The target is a 2'-5' RNA ligase from Mucilaginibacter, or possibly one domain of it. Its site spans two helical stretches, the loop between them, and the C-terminal tail.

Target sequence: MIICLPSELVKEISRYKQASVNAIGHFEAMHTPAYITITHQVRCKPFLAQPAIARMEQRISSLPPAELYLNGFGYFSHGSAAKTIYAQIEPTQRNENWFKLLAMQMGIKLKDFTPNVTIVKNIPATTFNKLWPNFHNRKFKYPFTVNSLTILHKDTFTEHDEWRVYRELSFGNKLSAF

The starting design is a 70-residue minibinder: GPDFNFNPDDPFDRLLAKAFLYLYLLLGPNFKNAEEAFEYIKKKSKKLVGVLTEKELREVAEVYIEEQKQ

Modelled complex:
Amino acid sequence: MIICLPSELVKEISRYKQASVNAIGHFEAMHTPAYITITHQVRCKPFLAQPAIARMEQRISSLPPAELYLNGFGYFSHGSAAKTIYAQIEPTQRNENWFKLLAMQMGIKLKDFTPNVTIVKNIPATTFNKLWPNFHNRKFKYPFTVNSLTILHKDTFTEHDEWRVYRELSFGNKLSAF
Amino acid sequence: GPDFNFNPDDPFDRLLAKAFLYLYLLLGPNFKNAEEAFEYIKKKSKKLVGVLTEKELREVAEVYIEEQKQ
């Protein structure tokens, strides 16, 4: 399950991914369009997942759309050996509250939930040291609205199957009128 | 539950507080009517949120019960 980004924002992040390929070579997910990952579920058959999706839809419809703002870049470490560079979601009390509530709806532990937009995934620390100065001082400012969650699915019985849009769950405004 | 720092003067944070209590209704017991649902979230609001008016709590309960009829 992911949050999709506006197409212009995806294109801009793709430019950063391509520039990173030119500088350091290939890295994990370098051709993947940018998005915000919410949760990853495997071993679900479509008809067995439908009651769970209906319950998620009911929960999500009570959560309003959010205004988010990408502002600059960050990184996190995977132990001592690997780093990931991401576009940072500007931390505000408002969007922190929104993400905390989203995590509760999805059953995600808050300590395991740091939403961001991955750009350069899982590179060696030595490679990161070469690349990070190009990101650290670079301005990147991009407001956007989140109106839905996107459920992607892949047939686990087919080795060559690709992730495809299965369903979109719209955020609602049923509680906003009063 | 998670600690929230809702700003009661921010309409968006008030809306998130309502959505939080709506989730408690979804995860809660079966309610006969809006009054039972209201009393349930009134107890939760004092413990967890504390930013919403009694009128707003009643409105969350009423929206929930109406959605259950569909």

The binder's N-terminal loop and first helix lie against target residues including Pro64, Asn97, Trp98, Leu101 and Met104, while its fourth helix meets the tail around Lys174 and Leu175. All structures and outcomes here are computed, and none has been confirmed by experiment. Each mutant is built on, and compared with, the incumbent, the best design so far. Replacements always refer to the binder.

The Phe4Lys/Phe12Leu variant is predicted to lose much of its affinity. In the incumbent, loop residue Phe4 covers the target's Asn97, Lys100, Leu101 and Met104, and Phe12, in the first helix, rests on the target's Pro64, Arg94 and Trp98. The mutant has no reliable docked structure. Removing two aromatic rings probably costs too much nonpolar contact, though their shares cannot be separated.

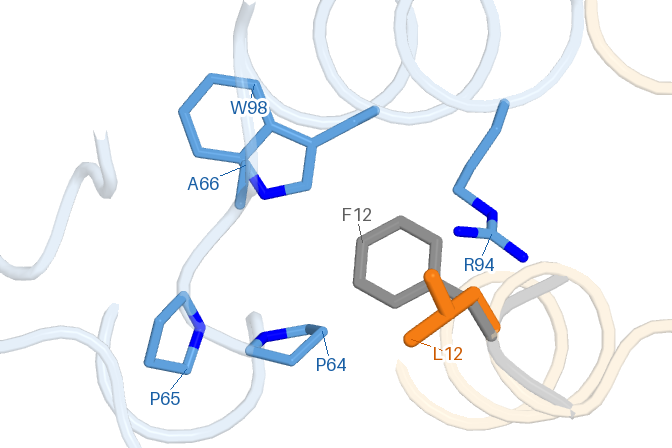
Phe12Leu, laid onto the earlier design's pose near target Pro64, Arg94 and Trp98, with the old side chain gray, the new one orange and target residues blue. Each close-up shows one of several predicted models, with close polar atoms joined by dashes; the text follows the consensus of the predictions, so the two can differ.

Bearing Leu15Gln/Val63Ile, the binder is predicted to bind more strongly. Gln15 keeps leucine's contacts with the target's Pro64 and Ser176 but leaves Leu175. Ile63, in the fourth helix, touches only target Leu175, where valine also reached Lys174 and Phe178. The binder's Leu16 gains target Leu101, while its Lys18 loses a hydrogen bond to the tail's backbone. An amide may suit the partly polar tail, but the contacts do not clearly explain the gain. Both replacements are carried forward.

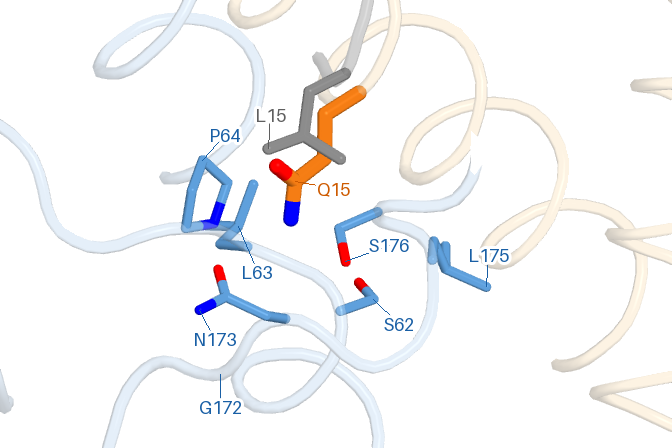
Leu15Gln with target Pro64, Asn173, Leu175 and Ser176.

Under Asn5Asp/Glu67Val/Gln68Ile, modelled binding is about the same. Asp5 retains the backbone hydrogen bond to target Asn97 and adds one to Gln93. Val67 gives up the salt bridge to target Lys174, which the binder's Tyr22 also releases, and position 68 loses only a marginal contact. The salt bridge may be dispensable, or its loss may be offset. The incumbent stays.

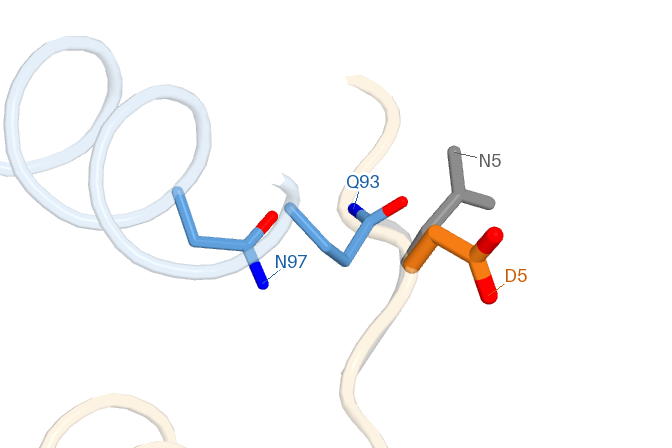
Asn5Asp with target Gln93 and Asn97.

Asp3Trp/Pro11Phe/Leu23Gln appears, in the model, to impair binding severely. The incumbent's Asp3 makes a backbone hydrogen bond to target Lys100, Pro11 has no lasting contact, and Leu23 sits against the target's Arg59, Met104 and Gln105. No dependable complex emerges. Making Leu23 polar is a plausible cause, although the two new rings could also disturb the binder.

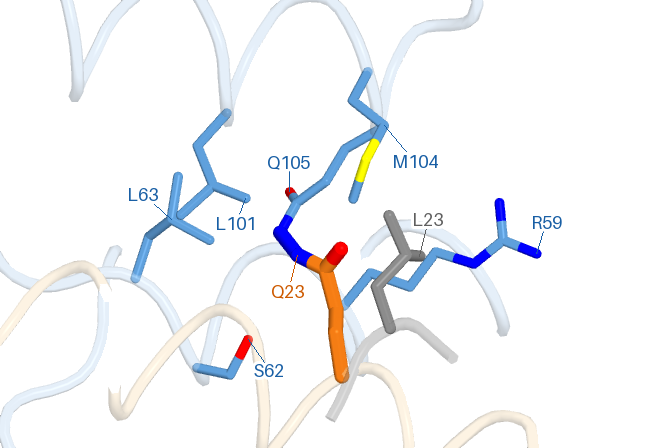
Leu23Gln with target Arg59, Met104 and Gln105.

If you make Leu26Phe/Glu67Leu, predicted binding goes down sharply. Phe26 meets the target's Gln58 and Arg59, as leucine did, and Leu67 touches target Lys174 without a salt bridge. The binder's Tyr22 loses Lys174, and its Leu16 loses target Leu101. Since the mutant with Val67 tolerated similar losses at Lys174, the larger ring at 26 may be shifting the helix.

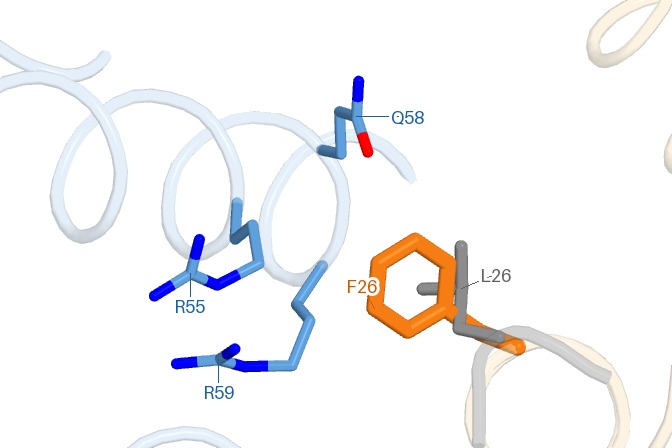
Leu26Phe with target Arg55, Gln58 and Arg59.

Phe4Trp/Asp10Glu/Phe20Met greatly weakens predicted binding. Trp4 keeps phenylalanine's partners and Glu10 keeps the salt bridge to target Arg94, but Met20 touches only the target's Leu101, where the ring also reached Met104. Hydrogen bonds from the binder's Asp3 and Asp13 to target Lys100 and Asn97 disappear. Even conservative replacements, taken together, seem to unsettle this closely fitted region.

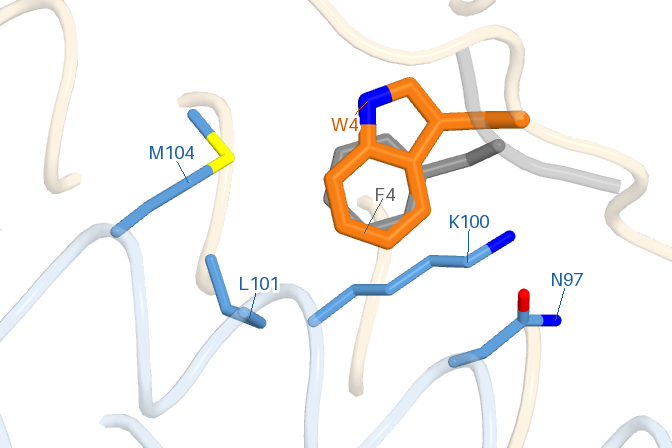
Phe4Trp with target Asn97, Lys100, Leu101 and Met104.

The Asn5Leu/Phe6Ala/Ile63Lys variant suffers a large loss of computed affinity. The incumbent's Asn5 and Phe6 hold its loop against target Gln93 and Asn97, and Ile63 leans on target Leu175. The mutant's placement is uncertain. Alanine removes a ring from the loop, while lysine brings positive charge near target Lys174, so both ends of the interface may suffer.

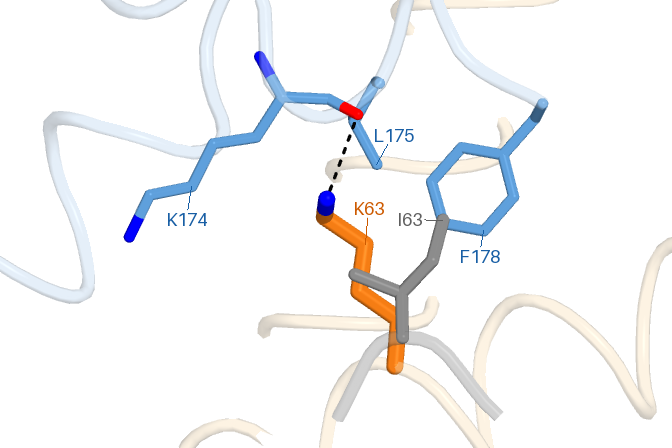
Ile63Lys with target Lys174, Leu175 and Phe178.

Bearing Phe4Tyr/Asn5Asp/Glu67Gln, the binder is expected to bind far less strongly. No trustworthy pose is available to show new contacts. Asp5 and the loss of the salt bridge at 67 were tolerated together earlier, so suspicion falls on Tyr4. Its hydroxyl may fit poorly where phenylalanine lies against the target's Leu101 and Met104.

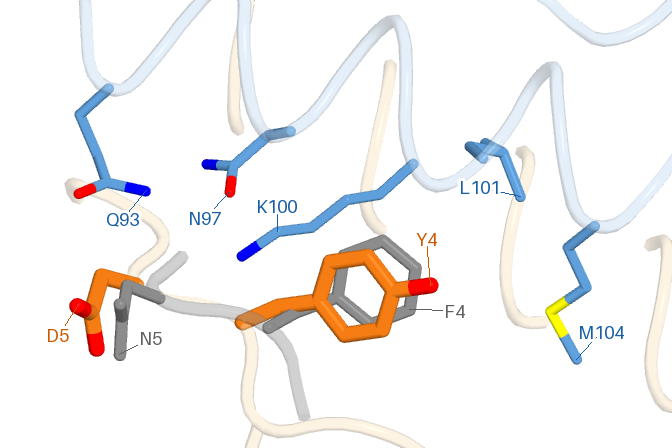
Phe4Tyr/Asn5Asp with target Gln93, Asn97, Lys100, Leu101 and Met104.

Under Phe12Leu/Ala19Arg, predicted binding is much worse. Leucine again removes the ring beside the target's Pro64 and Trp98. The binder's Ala19 sits against target Ser62, where a long, charged arginine may find no room. With no credible complex to inspect, either replacement could be responsible.

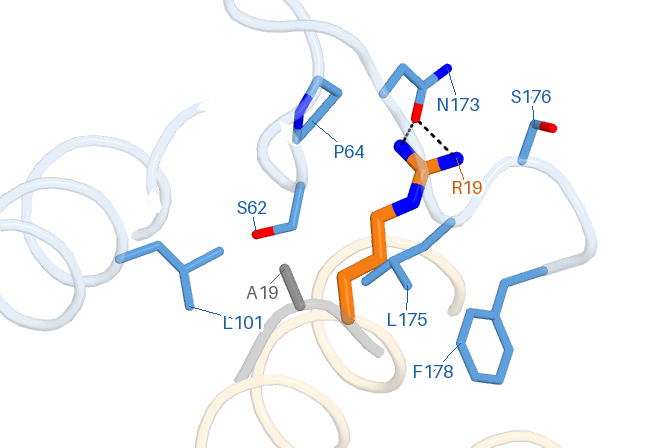
Ala19Arg with target Ser62, Pro64, Leu101 and Leu175.

Pro11Phe/Glu59Met/Gln68Met appears to impair computed binding heavily. In the incumbent, Pro11 makes no regular contact, while Glu59 and Gln68 only graze the target's Ala177 and Gln58, respectively. These contacts do not explain why the mutant cannot be docked convincingly. Pro11Phe also featured in an earlier steep decline, and proline may help to start the first helix.

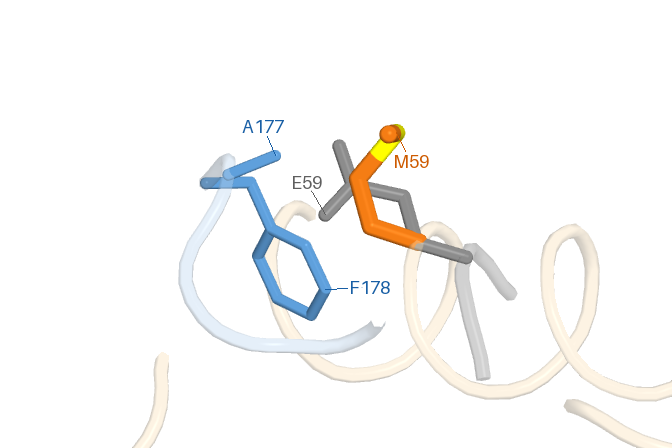
Glu59Met with target Ala177 and Phe178.

If you make Phe12Gln/Leu27Met/Glu67Trp, expected binding falls a long way. The incumbent's Leu27 only brushes target Arg59, and its Glu67 pairs with target Lys174. The mutant has no well-defined pose. A flexible amide at 12 is probably a poor substitute for a ring against the target's Pro64 and Trp98, though bulky Trp67 may contribute.

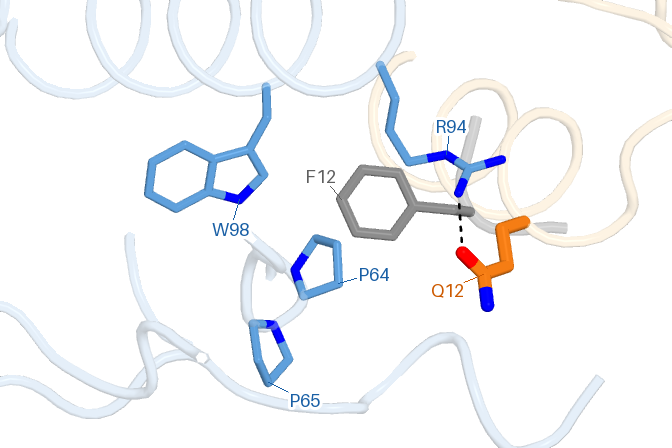
Phe12Gln with target Pro64, Pro65, Arg94 and Trp98.

Phe12Tyr/Lys18Arg/Lys55Glu strengthens predicted binding. Tyr12 stays on the target's Pro64 and Arg94, gives up Trp98, and adds a hydrogen bond to the backbone of Pro65. Arg18 keeps lysine's contact with target Leu175, reaches Ala177, and hydrogen bonds to the backbone of Ser176. Position 55 stays off the target, and the binder's Gln15 now touches target Leu175. The new bonds from Tyr12 and Arg18 plausibly explain the gain, although no replacement is tested alone. All three enter the incumbent.

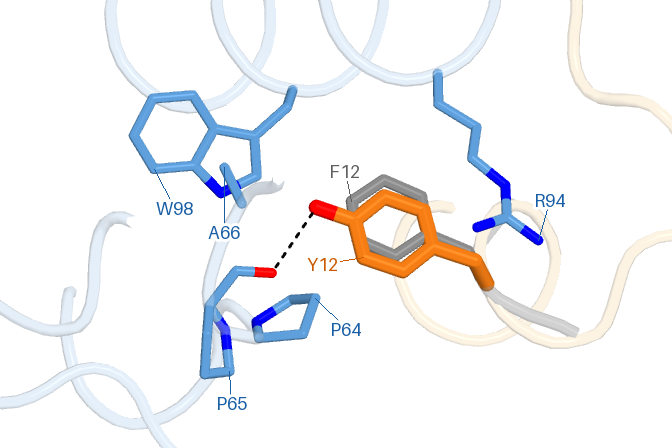
Phe12Tyr with target Pro64, Pro65, Arg94 and Trp98.

The Pro11Ala/Glu56Val/Gln68Arg variant loses affinity in the prediction. The original residues only skim the target, Pro11 and Glu56 at its Ala177 and Gln68 at its Gln58, and their successors make no persistent contact. The binder's Gln15 slips off target Leu175 and its Arg18 off Ala177, although its Ala19 gains target Ser62. The cost may be an indirect loosening of the hold on the tail.

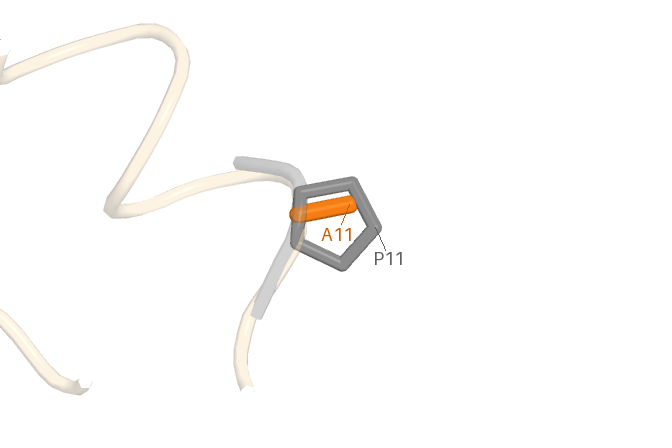
Pro11Ala, with no target residue close enough to be drawn.

Bearing Phe4Gln/Ile63Pro/Gln68Asn, the binder binds far less strongly in the model. Glutamine removes the ring that covers the target's Leu101 and Met104, and proline is likely to distort the fourth helix where it meets target Leu175. Either could explain the absence of a reliable complex.

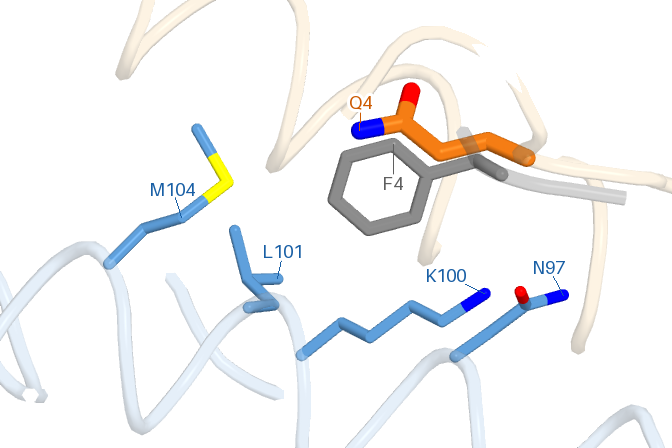
Phe4Gln with target Asn97, Lys100, Leu101 and Met104.

Under Leu16Asn/Gln68Phe, computed binding is far worse. The incumbent's Leu16 nestles among the target's Pro64, Asn97, Trp98 and Leu101, whereas Gln68 is peripheral. The mutant's position on the target is unresolved. A shorter, polar side chain in that largely hydrophobic hollow is the likelier cause.

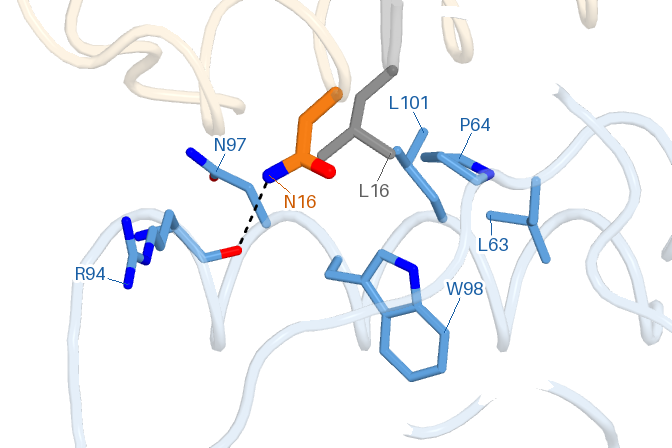
Leu16Asn with target Pro64, Asn97, Trp98 and Leu101.

Arg14Asp/Gln15Thr/Ala19Met appears to impair modelled binding drastically. The incumbent's Arg14 scarcely reaches target Ala177, but its Gln15 lies along the target's Pro64, Leu175 and Ser176 and hydrogen bonds to Asn173. Its Ala19 lightly touches target Ser62, Leu63, Leu101 and Leu175. No convincing complex forms. Threonine may be too short to replace glutamine, and methionine, like arginine earlier, may overfill the space at 19.

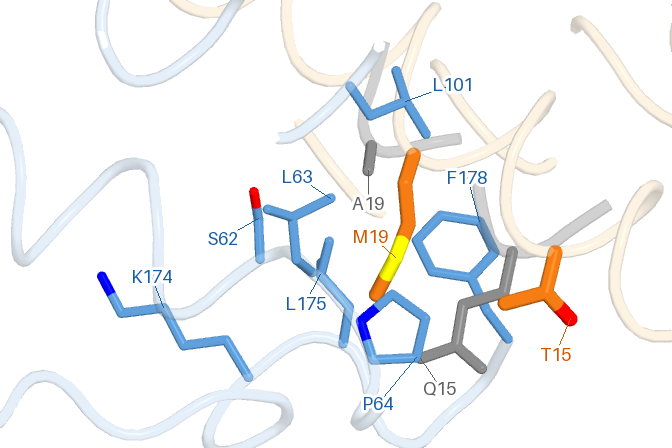
Ala19Met/Gln15Thr with target Ser62, Pro64, Leu101 and Leu175.

The best design overall carries Phe12Tyr/Leu15Gln/Lys18Arg/Lys55Glu/Val63Ile. Its interface is confidently modelled, and it is predicted to bind far better than the start.

Final sequence: GPDFNFNPDDPYDRQLARAFLYLYLLLGPNFKNAEEAFEYIKKKSKKLVGVLTEEELREVAEIYIEEQKQ

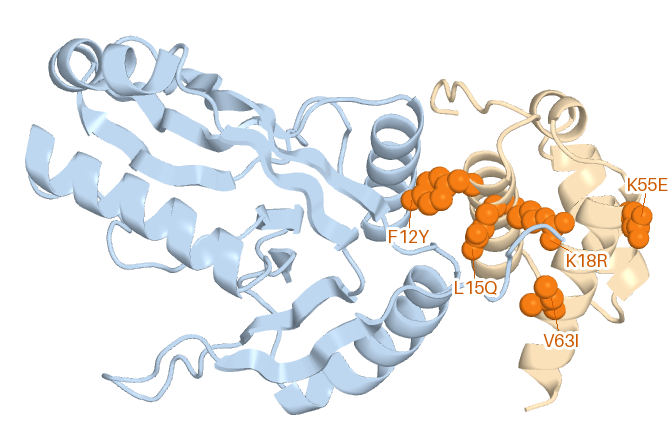
The whole final complex, with the target pale blue, the binder pale orange, and side chains that differ from the start as orange spheres.

For this target, the predictions favor a hydrophobic core of binder residues Phe4, Leu16, Phe20 and Leu23 over the target's Trp98, Leu101 and Met104. They favor an aromatic ring at binder position 12, with tyrosine able to bond to the backbone of target Pro65. Along the target's tail, they favor long hydrogen-bonding side chains, the binder's Gln15 and Arg18, with Tyr22 and Ile63 against target Leu175. The binder's Asp10 and Asp13 supply polar partners for target Arg94 and Asn97, while the salt bridge from its Glu67 seems less essential.

The predictions argue against polar residues in the core, any tested substitute for Phe4, loss of the ring at 12, larger side chains at 19 or 26, replacement of Pro11, and lysine or proline at 63. Because every mutant combines replacements, each of these preferences remains an inference.